Q: The target is a VapC family toxin from a type II toxin-antitoxin system of a Nitrospirota bacterium: MNVKKKILLDSYAILAFLNKEKKYQIVLNLLKEARLGKRLLIMNQINAGEVYYHVKKRNLTENFDKFWKTFLMLPIEFICNDFELVIEAAKLKSIHSISFADCFAAATAIKENVSIVTGDPDFKKLKKKVSVEWLGY

The starting binder is a nanobody: QVQLQESGGGLVQAGGSLRLSCAASGSIELILFDTWYRQAPGKQREWVATMIMGVIKDYASSVEGRFTLSRDNAKNTVYLQMNSLKPEDTAVYYCNLLADFEEYWGQGTQVTVSS

Computed backbone of the complex, before any changes:
């Protein structure tokens, strides 16, 4: 029985990829593995929403709907948020000085027992609770 | 197998314009990046401009305001409109396509800007 390695992408990872930042090839390789069926990629829908507004705010004039449709074709499973997951994110927010959106990424990674791919240094505050695969150092 | 064909290069006077084309052949489902690079003699290849997912455009500071990316999805062709050309824009221009998570390169087209 082959269990595909599952990994979580946060908004930082996706934005780094979209902007072709130095480590974008790490995210590209993950997407390629997922396209080939060798890996499962997940992302919380809150963090997908962060991608939406960060991109739209900076790129108001073009065919944004075409961008969004293409983004949704990426080989990523977007995890919805039931009330239990919202409360788990809120528990993290009550203890840690990080954004609520980052708490959703962390709560999802804990629930799914997976690592987070990110370069956002705020995840250092969660080192004892989640595994992080860093995009930069 | 996807193949790229650049066209539109040539000789132009400073202040002039050229439009480069990069046409992709083959079956493509997902276009991620259309990128132009250039390489002047004796220099390293430099990034010029990238179109992200056919919509978001990013330019090197040396060409911003003068160069414009566009794409014709029906023809799978990306264009680089180069206006107000300067002698320092002289280079071989290469198109690069990231499609279906694979990278493809054109063979290059020469742009020469005379004083």

Where do they meet?

A: On a mostly helical face of the target. The binder's CDR1 lies by target L18, K20 and M73, CDR2 covers a hydrophobic patch around F67, and CDR3 reaches L28, K32 and R35. Numbering is sequential along each chain, not by an antibody scheme. All structures and binding effects here are computed predictions, with no experimental measurement behind them. Each mutant is compared with its parent, the best design so far.

Q: Binder V55, in CDR2, rests against target N63, K66 and F67. What does V55->K do to affinity?

A: It lowers predicted affinity sharply. The mutant has no reliably modelled pose, so its contacts are unknown. A positive charge may be unwelcome beside target K66 and the nonpolar F67. Valine stays.

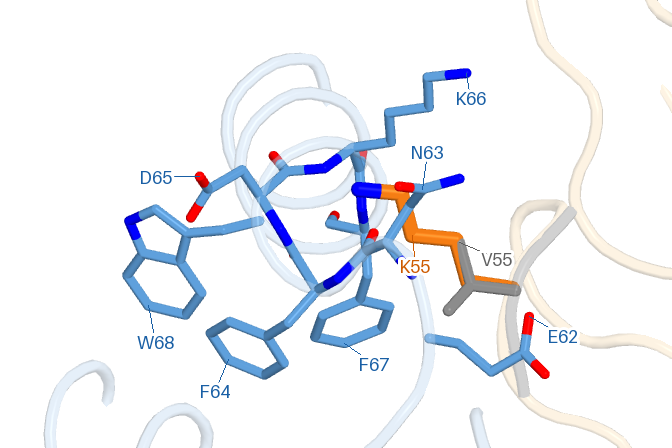
V55->K laid onto the parent's pose near target N63, K66 and F67, with the old side chain gray, the new one orange and target residues blue. Only one of the repeated predictions is pictured each time, with dashes for its possible hydrogen bonds; only those that persist from model to model count as bonds in the text.

Q: Binder F33, in CDR1, touches target F17, L18, K20 and Y24. Is F33->Q bad news for binding?

A: Yes, binding is predicted to weaken. Glutamine still meets target K20 and hydrogen-bonds to the L18 backbone, but leaves F17 and Y24. Binder N96 and E103 gain hydrogen bonds, while binder L30 loses target M73 and binder M53 loses target L18. The polar gains apparently cannot repay the lost packing.

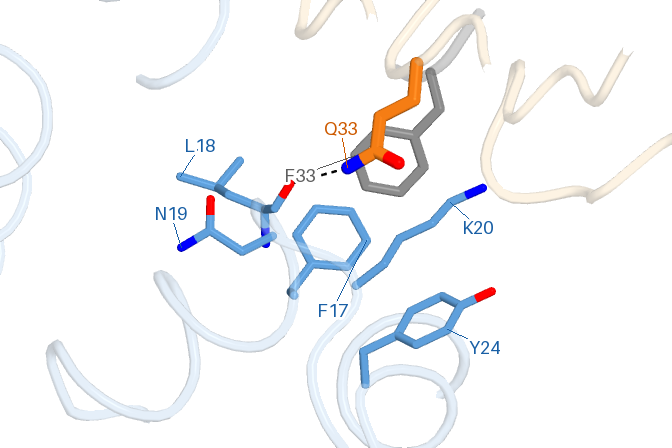
F33->Q beside target F17, L18, N19, K20 and Y24.

Q: If we replace that same ring through F33->M, should we expect improvement?

A: No, expect a steep decline. Methionine keeps target F17, L18 and K20 but misses Y24, and binder M53 loses target F71. Both swaps suggest that the aromatic ring matters, though the contacts do not explain why methionine fares worse than glutamine.

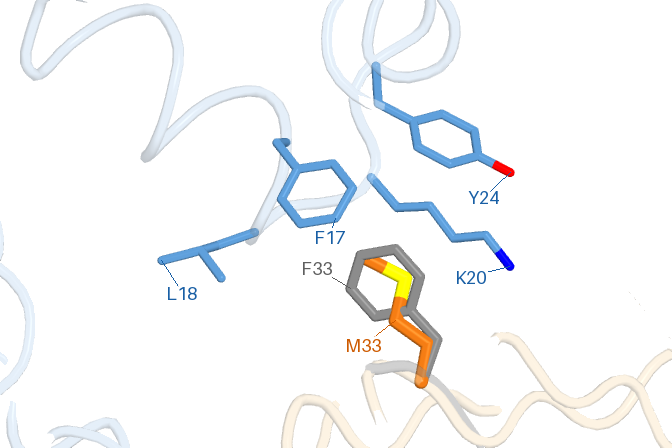
F33->M beside target F17, L18, K20 and Y24.

Q: Binder M53, in CDR2, sits among target L18, F67, T70, F71 and L74. Tell me what M53->I does to affinity.

A: It lowers it, by prediction. Isoleucine holds target L18, F67 and T70 but gives up F71 and L74. It is hydrophobic too, but shorter and branched near the backbone, so it probably cannot span the patch.

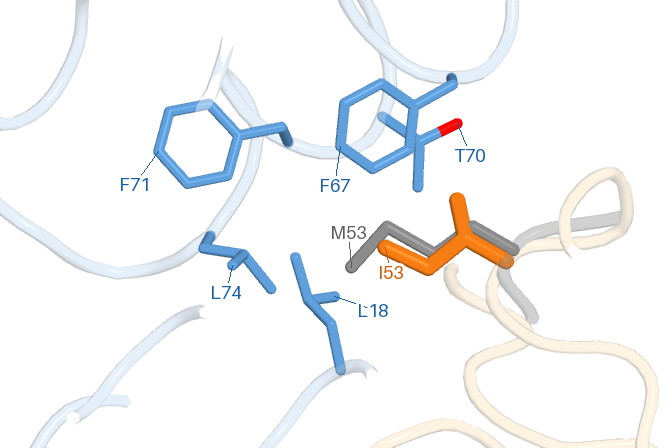
M53->I among target L18, F67, T70, F71 and L74.

Q: Binder L30, in CDR1, leans on target M73. Does L30->F hurt binding?

A: Yes, the predicted loss is large. Phenylalanine keeps target M73 and adds T70 and L74, so the contacts alone do not account for it. Perhaps the ring crowds a surface that binder M53 already occupies.

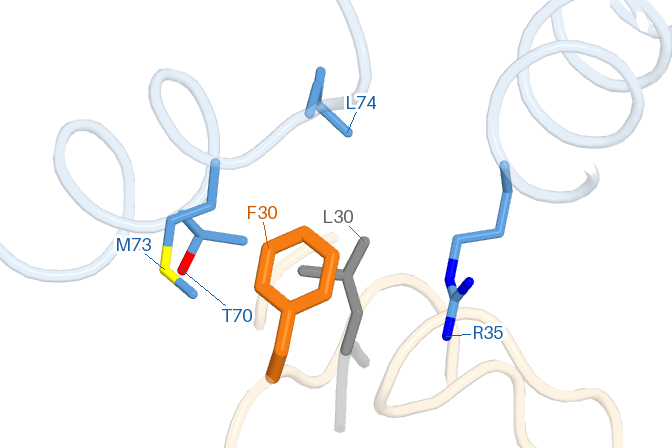
L30->F with target R35, T70, M73 and L74.

Q: Binder D100, in CDR3, forms a salt bridge with target R35. Should D100->E improve the binder?

A: No, expect a decline. Glutamate makes the same salt bridge, leaving no obvious cause. Its extra methylene may make the side chain more costly to hold in place.

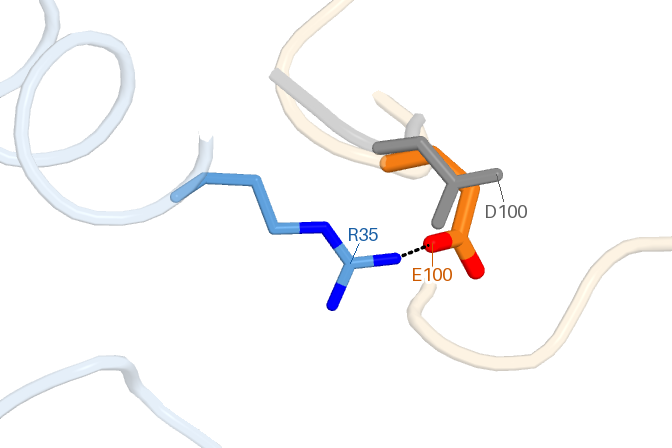
D100->E beside target R35.

Q: Back at binder M53, on the patch of target L18, F67, T70, F71 and L74, how does M53->Y affect affinity?

A: Computed affinity falls a long way. Tyrosine reaches all of those except L74. Its hydroxyl may be poorly accommodated in such nonpolar surroundings, where it would shed water without gaining a hydrogen bond to the target. The starting design is still the parent.

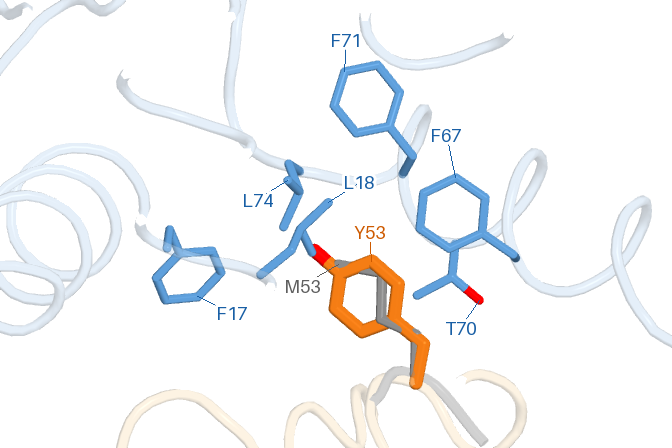
M53->Y among target F17, L18, F67, T70, F71 and L74.

Q: Binder T50, in CDR2, only grazes target K20. Is T50->K bad news for binding?

A: No, the prediction is good news, and this mutant becomes the parent. Lysine lies along target K20 and hydrogen-bonds to the backbone of N19. Its length probably delivers a donor to a backbone carbonyl that threonine cannot reach, outweighing any repulsion between the lysines.

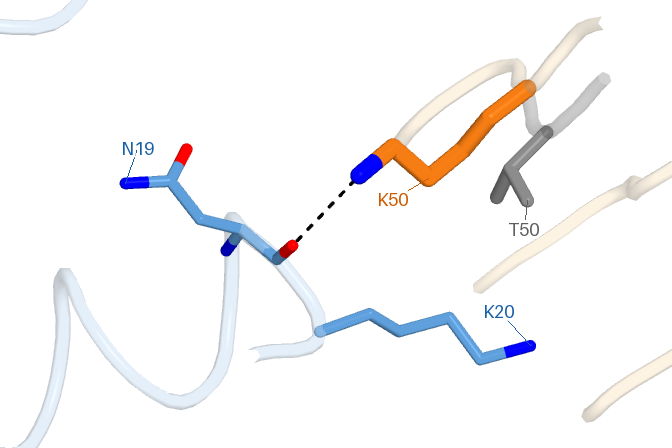
T50->K beside target N19 and K20.

Q: In this parent, binder M53 contacts target F67, T70, F71 and L74. If we introduce M53->F, should we expect improvement?

A: Yes, improvement is expected, and the swap is carried forward with K50. The ring meets target L18, F67, T70 and F71, plausibly fitting well against the aromatic residues there. Tyrosine touches the same set, which points to its hydroxyl as the liability, although those mutants have different parents.

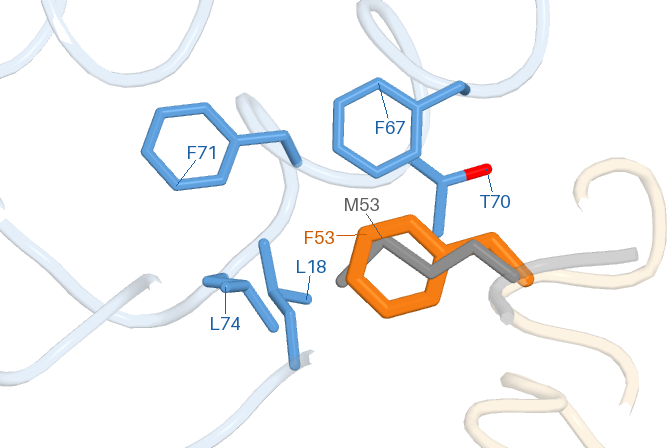
M53->F among target L18, F67, T70, F71 and L74.

Q: Binder K50 bonds to the target's N19 backbone and lies against K20. Tell me what K50->M does to affinity.

A: It greatly lowers predicted affinity. Methionine preserves the contact with target K20 but loses the hydrogen bond. Since the side chains are similar in length, lysine's polar tip seems to be what counts.

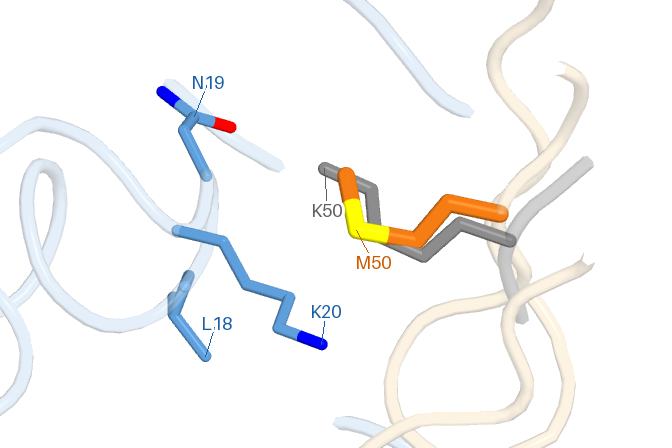
K50->M beside target L18, N19 and K20.

Q: Binder I56, in CDR2, touches the target's own V55, along with N59 and F67. Is I56->L bad for binding?

A: No, it is predicted to be neither good nor bad. Leucine retains target N59 and F67 and lets go of target V55, suggesting that this contact contributes little. The parent keeps isoleucine.

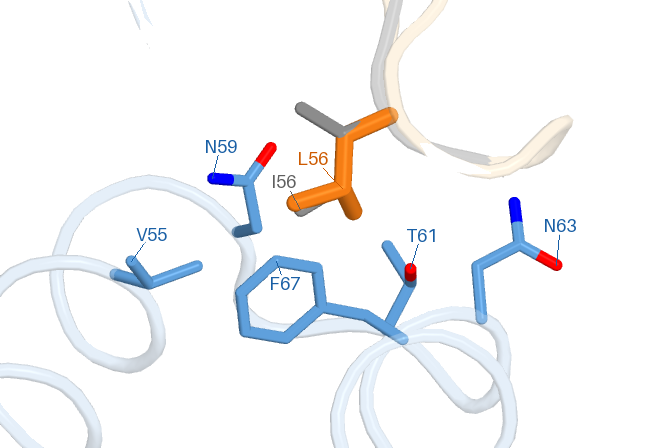
I56->L near target V55, N59, T61, N63 and F67.

Q: Binder D100 still pairs with target R35. Would we expect a better binder from D100->Y?

A: No, expect a weaker one. Tyrosine rests against target R35 but has no charge to pair with it, and binder E29 also loses its salt bridge to that arginine. The ring contact probably falls short of replacing those interactions.

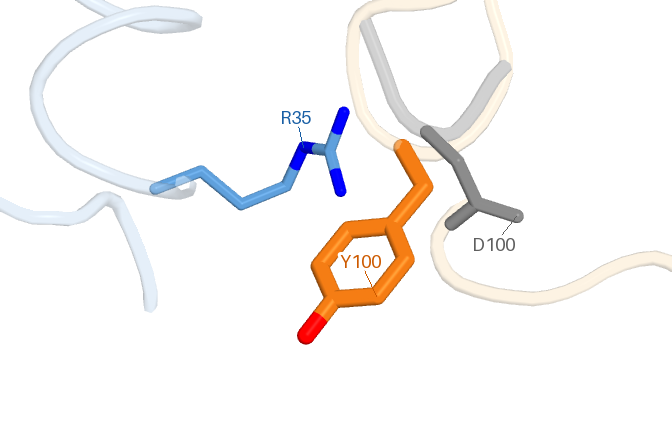
D100->Y beside target R35.

Q: Consider binder K50 again, with its bond to the target's N19 backbone and its contact with K20. What does K50->Y do to affinity?

A: It leaves modelled affinity about unchanged, so lysine stays. Tyrosine lies against target N19 and K20 and hydrogen-bonds to the L18 backbone instead. Taken with threonine and methionine, this suggests that the position needs a donor long enough to reach the target's backbone, charged or not.

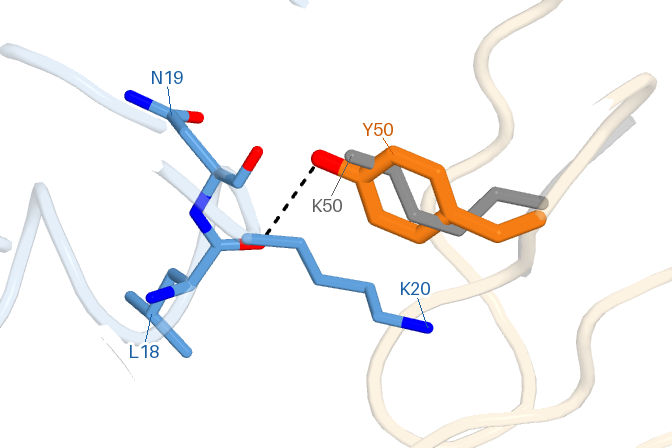
K50->Y beside target L18, N19 and K20.

Q: Binder V55 remains against target N63, K66 and F67. Is V55->L bad news for binding?

A: Yes, predicted binding drops. Leucine has the same neighbours, so the contacts offer no explanation. As lysine also does poorly, this spot may prefer a compact side chain.

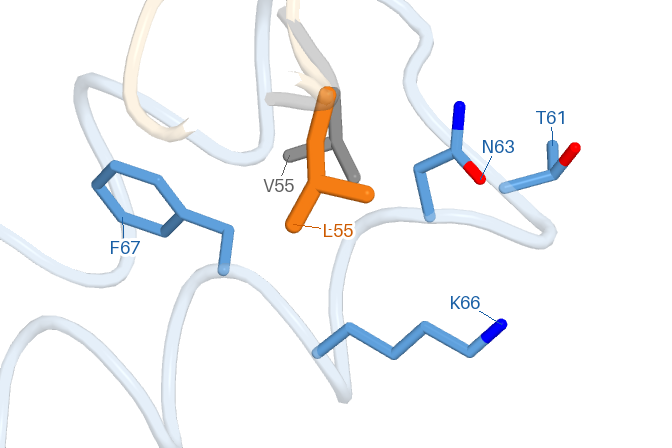
V55->L near target T61, N63, K66 and F67.

Q: Binder I52, in CDR2, touches target L18. If we introduce I52->L, should the binder improve?

A: Yes, improvement is expected, and the swap is kept. Leucine holds target L18 and also reaches F67, so moving the branch outward may let it bridge them. Elsewhere, binder L32 takes over target F17 from binder F33, and binder L98 gains target K20 and Y24. Binder K50 comes off target K20, and binder D100 loses its salt bridge with target R35. The benefit may therefore reflect a broader resettling of the interface.

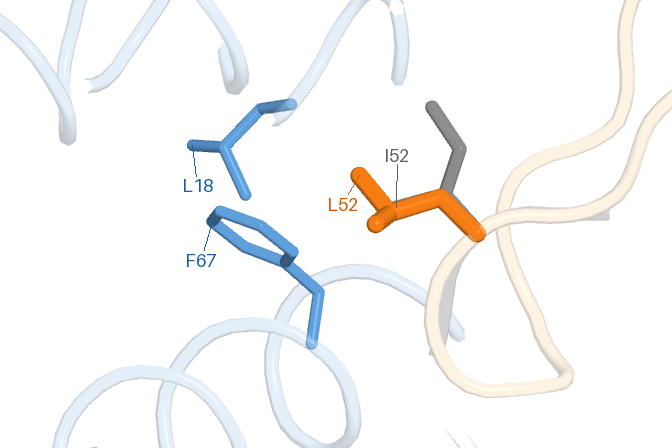
I52->L beside target L18 and F67.

Q: Which design is best overall?

A: The one combining T50->K, I52->L and M53->F, all in CDR2, which is predicted to bind far better than the start: QVQLQESGGGLVQAGGSLRLSCAASGSIELILFDTWYRQAPGKQREWVAKMLFGVIKDYASSVEGRFTLSRDNAKNTVYLQMNSLKPEDTAVYYCNLLADFEEYWGQGTQVTVSS

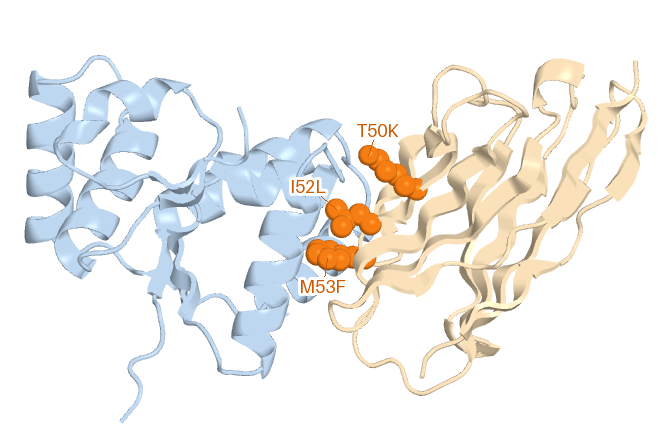
The whole final complex, with the target pale blue, the binder pale orange and the side chains that differ from the start as orange spheres.

Q: What does this target want from a binder?

A: The predictions favor closely fitted nonpolar side chains around target L18 and F67. That means leucine at binder position 52, phenylalanine at 53, compact valine at 55, and isoleucine or leucine at 56. They also favor keeping the ring of binder F33 against target L18 and K20.

Beside that patch, they favor a long hydrogen-bond donor, lysine or tyrosine, at binder position 50 to reach the target's backbone. In the confidently modelled final interface, binder T35, N96 and framework Y37 also hydrogen-bond to target K20, and binder E103 to target Y24. Binder F101 spreads across target L28, L31, K32, R35, L74 and P75, while binder E29 and E102 form salt bridges with target R35 and K32 respectively. No swap tests those supporting residues, so their value is inferred from the structure.

On the binder, the predictions disfavor lysine or leucine at 55, phenylalanine at 30, glutamine or methionine at 33, isoleucine or tyrosine at 53, and methionine at 50. Aspartate at 100 is preferred to glutamate or tyrosine, even though its salt bridge is absent from the final model. Shape and well-placed polar groups appear to matter more than simply touching more of the target.